Fitting a helical minibinder to a carboxymuconolactone decarboxylase family protein

The site on this carboxymuconolactone decarboxylase family protein from Actinoplanes is a long, mostly helical surface on which leucine, isoleucine, valine and alanine lie among charged and hydroxyl-bearing side chains. A binder has to cover the nonpolar parts without crowding them, while offering partners to the polar groups that it screens from water.

Target sequence: METAYGLTRPTFDDARDAVHRVHGPDGPDVWRELAKSAGLTGTEPDAVDRLLPLMTAADPTTRLCAVALQIRITSYDCLAAAHLEIRSQT

Starting binder, 88 residues in three helices: MKKILKKKLKKFDKFLKKIDKELEKISDKYSSPKNSKEEKAEEGLPKIEKSFKKNKKELEELLKIIIENASDEEKEILKKVIEKVKKI

A model of the two together, with the target as the first chain:
């Protein structure tokens, strides 16, 4: 698992787990419709990034998941860019 | 230098975990009313959106610490990363 300064990038599976967690028993149905609407299987390299706009447009509970995931993705991407630049100079 | 960076990274990790705890507050585990989960989500949205703004500031500070320990060439590259953070 790749890290940047101790952070890992959230995955499509992390998004699924978050939706299941906050929706409880409804989680599988909510997730199925979300993934179906996005046309994603989770194997795509940008799967979670393509999913987030659909989560943001969904119900308020799913939107909270999207905002939290976006915070982690943004944090990772910025720190990973910094890490990569420093390593490439050595 | 590494001790200061490690301390800031640990604080940043705790901040991210606090956001996860805000999500746990909307768990439907013991909700009785039909609207309770949606009401908690609507109350939580402004708090999490405010946390996103704070995340931007904390990230800028963390990058500045990284840049302080970088070579002059690395500093110019890292300044571009910081500018990207400001535009988020």
């Amino acid at each position: 698992m790749e890290t940047a300064y101790g952070l890992t990038r959230p995955t499509f599976d992390d998004a699924r787990d978050a939706v299941h967690r906050v929706h409880g028993p409804d989680g599988p149905d909510v997730w199925r419709e979300l993934a179906k609407s996005a046309g994603l299987t989770g194997t795509e390299p940008d799967a979670v990034d393509r999913l987030l706009p659909l989560m943001t447009a969904a119900d308020p509970t799913t939107r909270l998941c999207a905002v939290a995931l976006q915070i982690r993705i943004t944090s990772y991407d910025c720190l990973a860019a910094a890490h990569l630049e420093i390593r490439s100079q050595t | 230098m590494k001790k200061i960076l490690k301390k800031k990274l640990k604080k940043f990790d705790k901040f991210l975990k606090k956001i996860d705890k805000e999500l746990e507050k909307i768990s439907d585990k013991y909700s009785s009313p039909k609207n309770s989960k949606e009401e908690k989500a609507e109350e939580g949205l402004p708090k999490i959106e405010k946390s996103f703004k704070k995340n931007k500031k904390e990230l800028e500070e963390l990058l500045k610490i990284i840049i302080e320990n970088a070579s002059d060439e690395e500093k110019e590259i890292l300044k571009k990363v910081i500018e990207k953070v400001k535009k988020i």

All structures and binding changes here are a computational model's predictions, and none is an experimental observation. Each step mutates the incumbent, the best design so far, and is compared with it.

Step 1 combines F12V, L23W and A41V, and computed binding goes down. In the incumbent, binder F12 lies against target L7 and S75, binder L23 against target L64 and A68, and binder A41 against target P60 and T61. The variant cannot be placed reliably, so its contacts are unknown. Lost bulk at 12 or crowding at 23 or 41 could each be responsible.

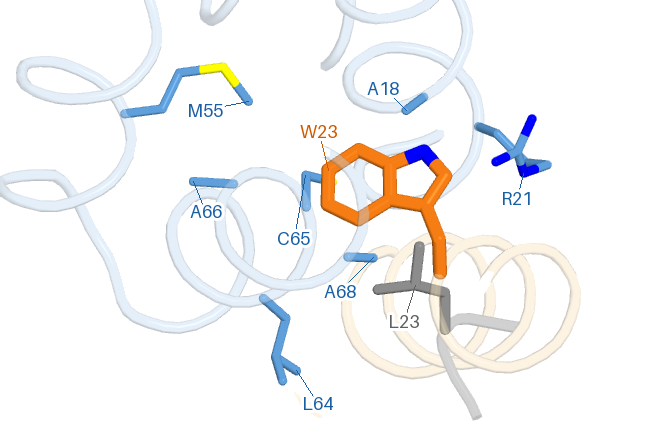
L23W is overlaid on the earlier pose near target L64, C65 and A68, with the old side chain gray, the new one orange and target residues blue. Each close-up shows one of several predicted models, with close polar atoms joined by dashes; the text counts only contacts that most of the models share.

Step 2 makes F52D, and the predicted effect is negative. The phenylalanine on binder helix 2 covers target I71, and the aspartate variant has no dependable pose. A short carboxylate is probably a poor substitute because it covers little of the isoleucine and is costly to strip of water.

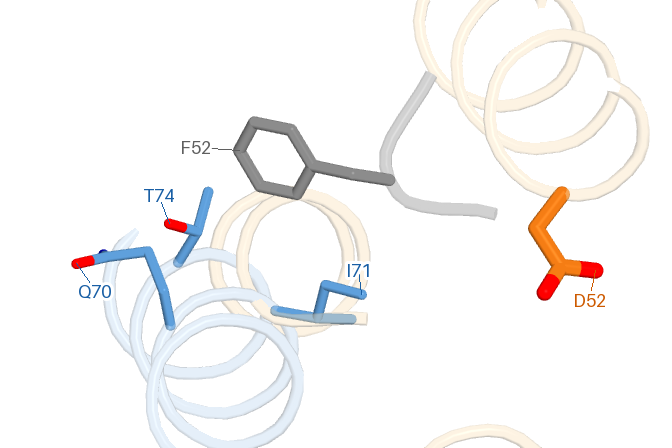
F52D is overlaid on the earlier pose beside target Q70, I71 and T74.

In step 3, L16A, E24Y and N55D together are disfavored by the calculation. Binder L16 rests on target L7 and R72, binder E24 only grazes target R21, and binder N55 meets target I71 while hydrogen bonding to target S75. Again the model settles on no clear arrangement. Shortening the leucine and putting a charge near the isoleucine are both plausible costs, but they cannot be separated.

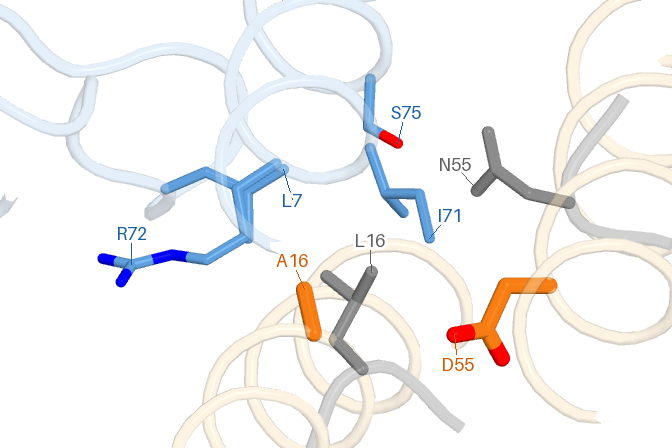
L16A and N55D are shown with target L7, I71, R72 and S75.

Step 4 tries L45T, and computed binding falls. The leucine in binder helix 2 lies across target R63 and L64, whereas the variant's placement is uncertain. Threonine is shorter, more polar and less suited to a helix, any of which could undermine this contact.

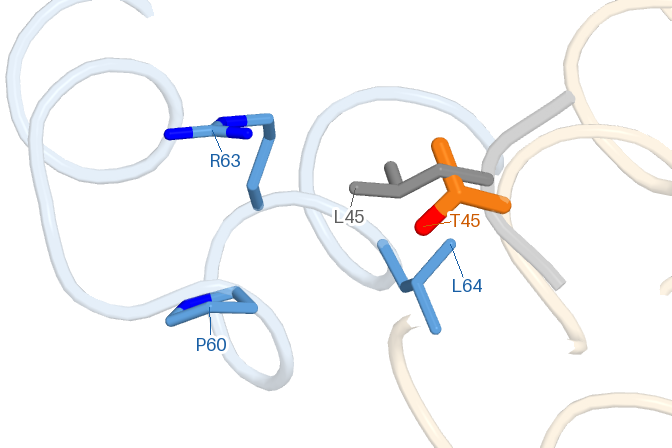
L45T is shown with target P60, R63 and L64.

Step 5 introduces E38D, N55Q and L62I, and the predicted effect is positive. On binder helix 2, E38 has no consistent partner, but the shorter D38 sits against target P60 and hydrogen bonds to both the side chain and backbone of target T61. A carboxylate suits such a site near the start of a helix, which may outweigh the like charge of nearby target D59. Binder E42 also gains a salt bridge to target R63. Meanwhile binder Q55 lacks the asparagine's contacts, and binder I62 keeps only a light touch on target L79. The aspartate is a tempting explanation, though it is not tested alone. All three mutations enter the incumbent.

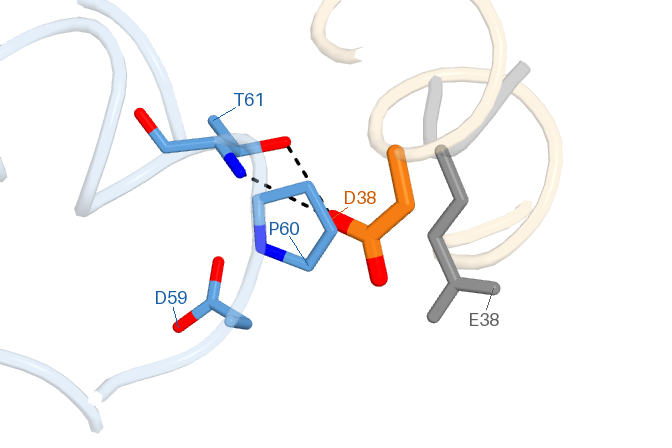
E38D is shown with target D59, P60 and T61.

Step 6 is L59A, and computed binding drops sharply. The leucine on binder helix 2 covers target S75 and L79, while alanine makes no lasting contact. The pose shifts, and distant contacts disappear, including binder L16 with target L7 and binder A41 with target L64. This suggests that the leucine helps seat the whole binder.

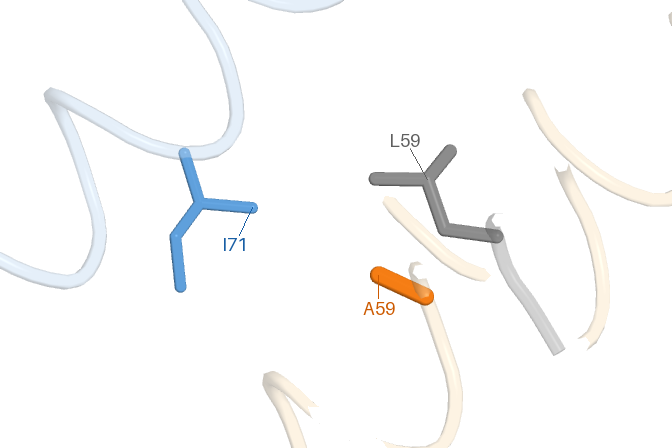
L59A is shown near target I71, with the old binder overlaid on the new pose.

Step 7 pairs F12L with E74Q, and the calculation favors it. Binder residue 12 stays nonpolar and trades contact with target S75 for target L7. On binder helix 3, E74 hydrogen bonds to target S88 and Q89 but sits close to the like-charged target E85. Glutamine removes that repulsion, hydrogen bonds to the E85 backbone and still lies against Q89. Elsewhere, binder Q55 gains a hydrogen bond to target S75, and the salt bridge from binder E42 is lost. Charge relief is a reasonable inference, although the credit could belong to either mutation. Both are kept.

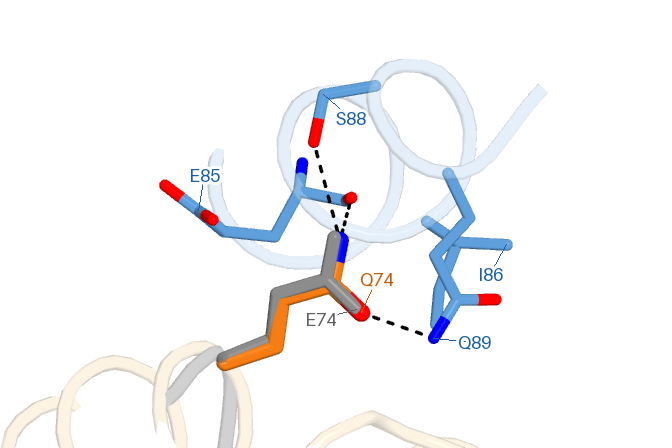
E74Q is shown with target E85, I86, S88 and Q89.

Step 8 makes K17Q and V81S, and computed binding is essentially unchanged. Binder residue 17 only brushes target R72 in either form. On binder helix 3, V81 contacts target C78, whereas the serine just skims target A81. Neither original side chain seems to contribute much, unless their effects cancel. The incumbent stays.

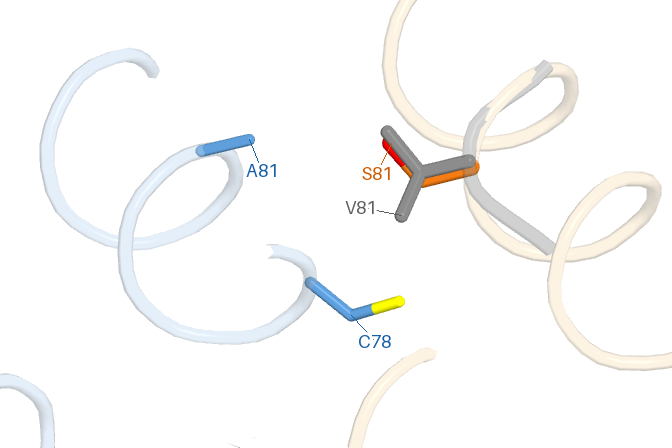
V81S is shown with target C78 and A81.

For step 9, with S27E, Y30L and A70D, the predicted effect is strongly negative. All three lie in binder loops, where S27 rests against target R21, and Y30 and A70 lie at the fringes of target P25 and I86, respectively. The variant yields no trustworthy pose. Such modest contacts do not explain so large a loss, although altered loop shape or added negative charge might.

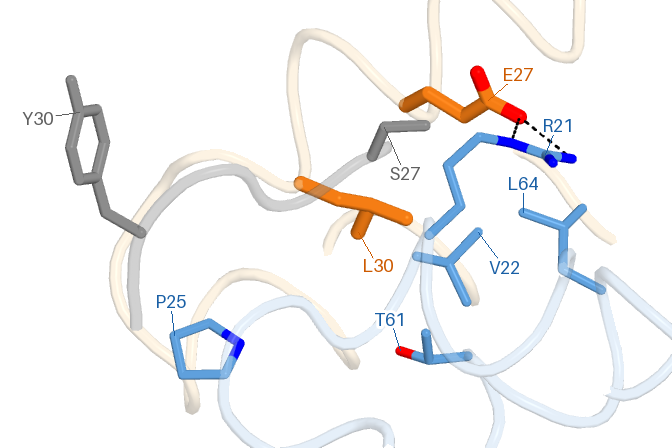
S27E and Y30L are shown with target R21, V22, P25, T61 and L64.

Step 10 makes L63M, and computed binding goes up. The leucine on binder helix 2 only skims target C78, L79 and A82, while methionine settles against C78. Its longer, flexible chain probably reaches a surface that the branched leucine cannot. Binder L45 also gains contact with target R63, and binder F52 with target T74, though a salt bridge from binder K37 to target D26 disappears. M63 is carried forward.

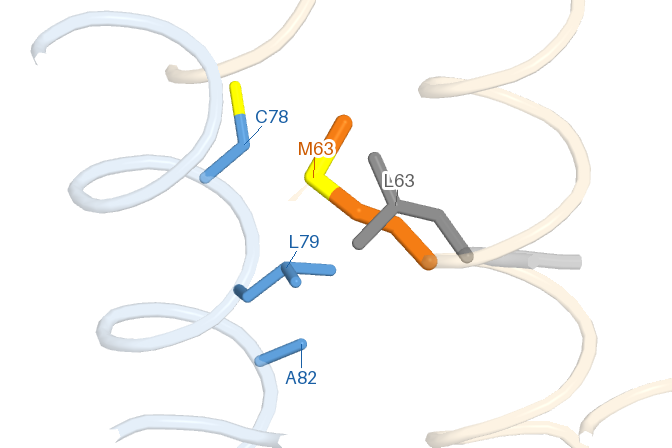
L63M is shown with target C78, L79 and A82.

Step 11 tries L23V, and the predicted effect is neutral. On binder helix 1, the leucine reaches target L64, C65 and A68, and valine retains only L64. Binder L9 gains contact with target L79, and binder K37 a hydrogen bond to the backbone of target V22, which may compensate. A smaller aliphatic residue appears tolerable here, but the incumbent keeps its leucine.

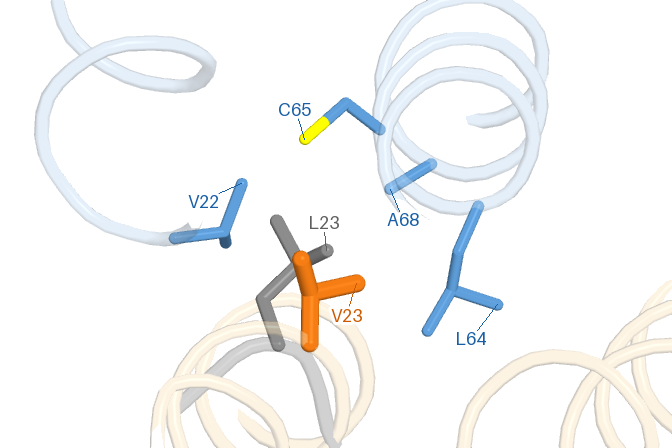
L23V is shown with target V22, L64, C65 and A68.

Step 12, combining S31A, D38L and E42W, is strongly disfavored by the calculation. Binder S31 had lain against target P25, binder D38 and E42 against target P60, and D38 had hydrogen bonded to target T61. None of the replacements holds a stable contact, and binder I26 and A41 both lose target L64. Leucine's side chain cannot reproduce the aspartate's hydrogen bonds, a likely cost, though the other two mutations may share the blame.

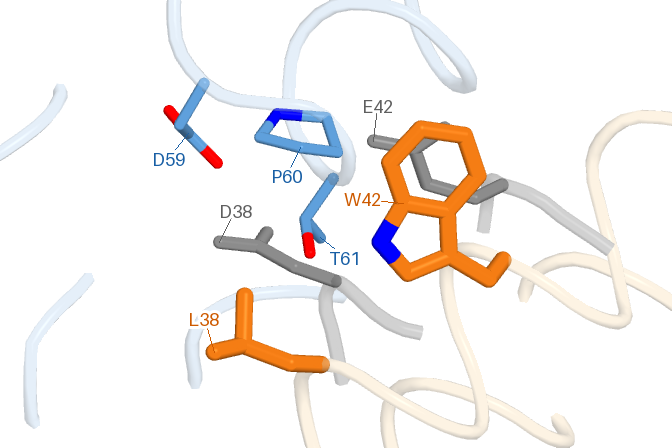
D38L and E42W are shown with target D59, P60 and T61.

With Q74T in step 13, computed binding goes down steeply. The binder's glutamine hydrogen bonds to target S88 and the backbone of target E85. Threonine instead contacts target A81 and E85 and hydrogen bonds to the latter. The pose moves, separating binder F52 from target T74 and binder L59 from target L79. The shorter side chain may find its partners only at the expense of the fit elsewhere.

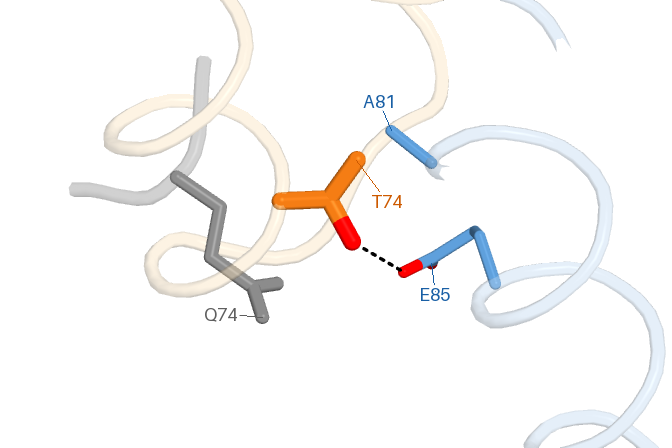
Q74T is shown with target A81 and E85, with the old binder overlaid on the new pose.

Step 14 makes I48L, which is favored by the calculation. The isoleucine on binder helix 2 sits only loosely over target L64, V67 and I71. Leucine fits closely against those residues and also target A68. The two side chains are isomers, so the gain probably comes from shape, with leucine's branch farther from the backbone and better placed to fill this nonpolar patch. Despite some losses, such as binder L45 with target V67, L48 joins the incumbent.

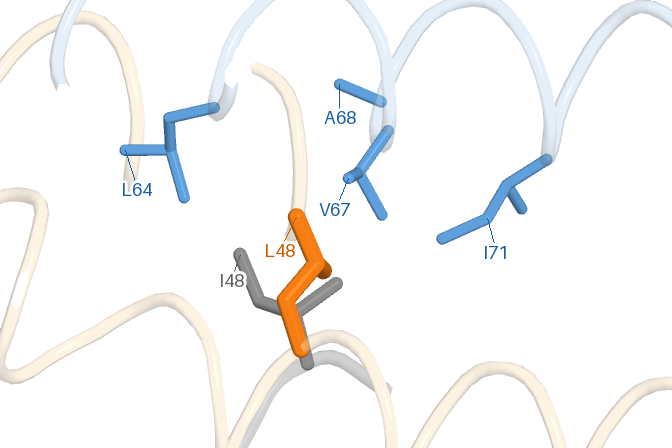
I48L is shown with target L64, V67, A68 and I71.

Step 15 is I26F, and the predicted effect is large and negative. On binder helix 1, both side chains contact target L64, so the ring adds no partner. Binder L23 loses target A68, and hydrogen bonds vanish between the backbone of binder L16 and target R72, and between binder K37 and the backbone of target V22. The extra bulk may displace its neighbors, and a regained salt bridge from binder K37 to target D26 does not make up the loss.

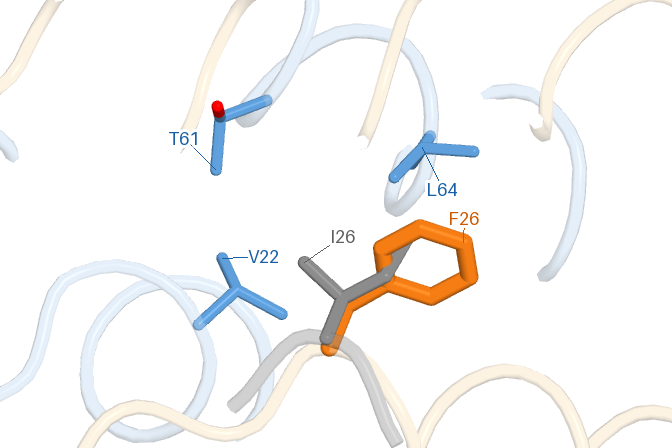
I26F is shown with target V22, T61 and L64.

Step 16 tests V81I, and computed binding goes down. The binder's valine is by now only marginally in contact with target C78 and A81, and isoleucine presses against both. Binder Q55 and L59 gain contacts too, but on binder helix 1, L9, L12 and F15 lose target L79, S75 and I71, respectively. Since serine was tolerated here in step 8, added bulk seems to cost more elsewhere than it earns locally.

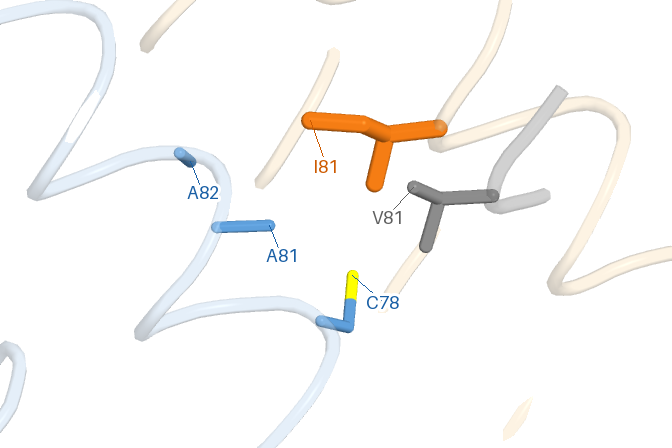
V81I is shown with target C78, A81 and A82.

Step 17 combines I26F and V81I, and the calculation disfavors the pair. Binder F26 still meets target L64, and binder I81 target C78 and A81, while binder L9, F15 and L23 lose target L79, I71 and A68, respectively. The decline is smaller than with I26F alone, which the contacts do not explain. Both mutations are left out.

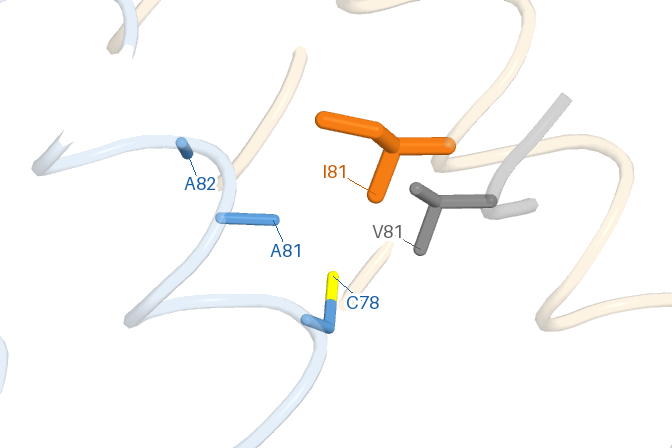
V81I, from the double mutant, is shown with target C78, A81 and A82.

The best design overall is the incumbent from step 14, carrying F12L, E38D, I48L, N55Q, L62I, L63M and E74Q. Its computed binding is far above that of the starting binder, and its interface is predicted with confidence.

Final sequence: MKKILKKKLKKLDKFLKKIDKELEKISDKYSSPKNSKDEKAEEGLPKLEKSFKKQKKELEEIMKIIIENASDEQKEILKKVIEKVKKI

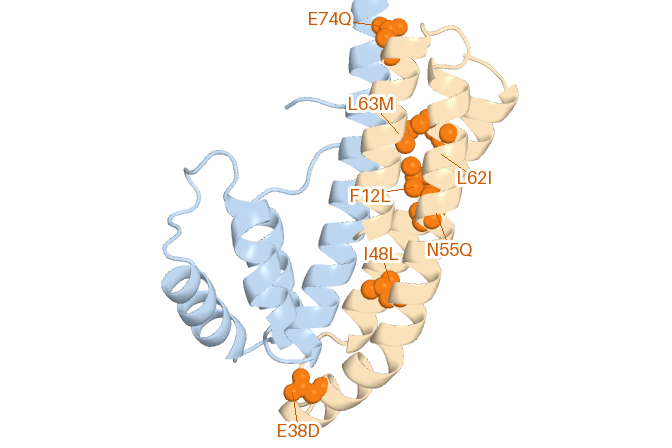
The whole final complex has the target in pale blue and the binder in pale orange, with side chains that differ from the start as orange spheres.

The predictions favor a binder that covers the target's nonpolar stripe, from L64 through I71 to C78 and L79, with well-shaped hydrophobic side chains. The clearest support is for leucine at binder positions 45, 48 and 59, phenylalanine at 52 and methionine at 63. Binder L16, I19 and L23 line the same stripe from helix 1, and binder D20 forms a salt bridge with target R72, although of these only position 23 is varied alone, and it accepts valine.

At the two ends, the predictions favor polar groups of suitable length: aspartate at binder 38 for target T61, and neutral glutamine at binder 74 for target E85, S88 and Q89. Both arrive alongside other mutations, so their individual benefits remain inferred. The calculation argues against shortening binder 45, 59 or 74, putting aspartate at 52, and enlarging 26 or 81, since a closer contact in one place can cost the fit along the rest of the interface.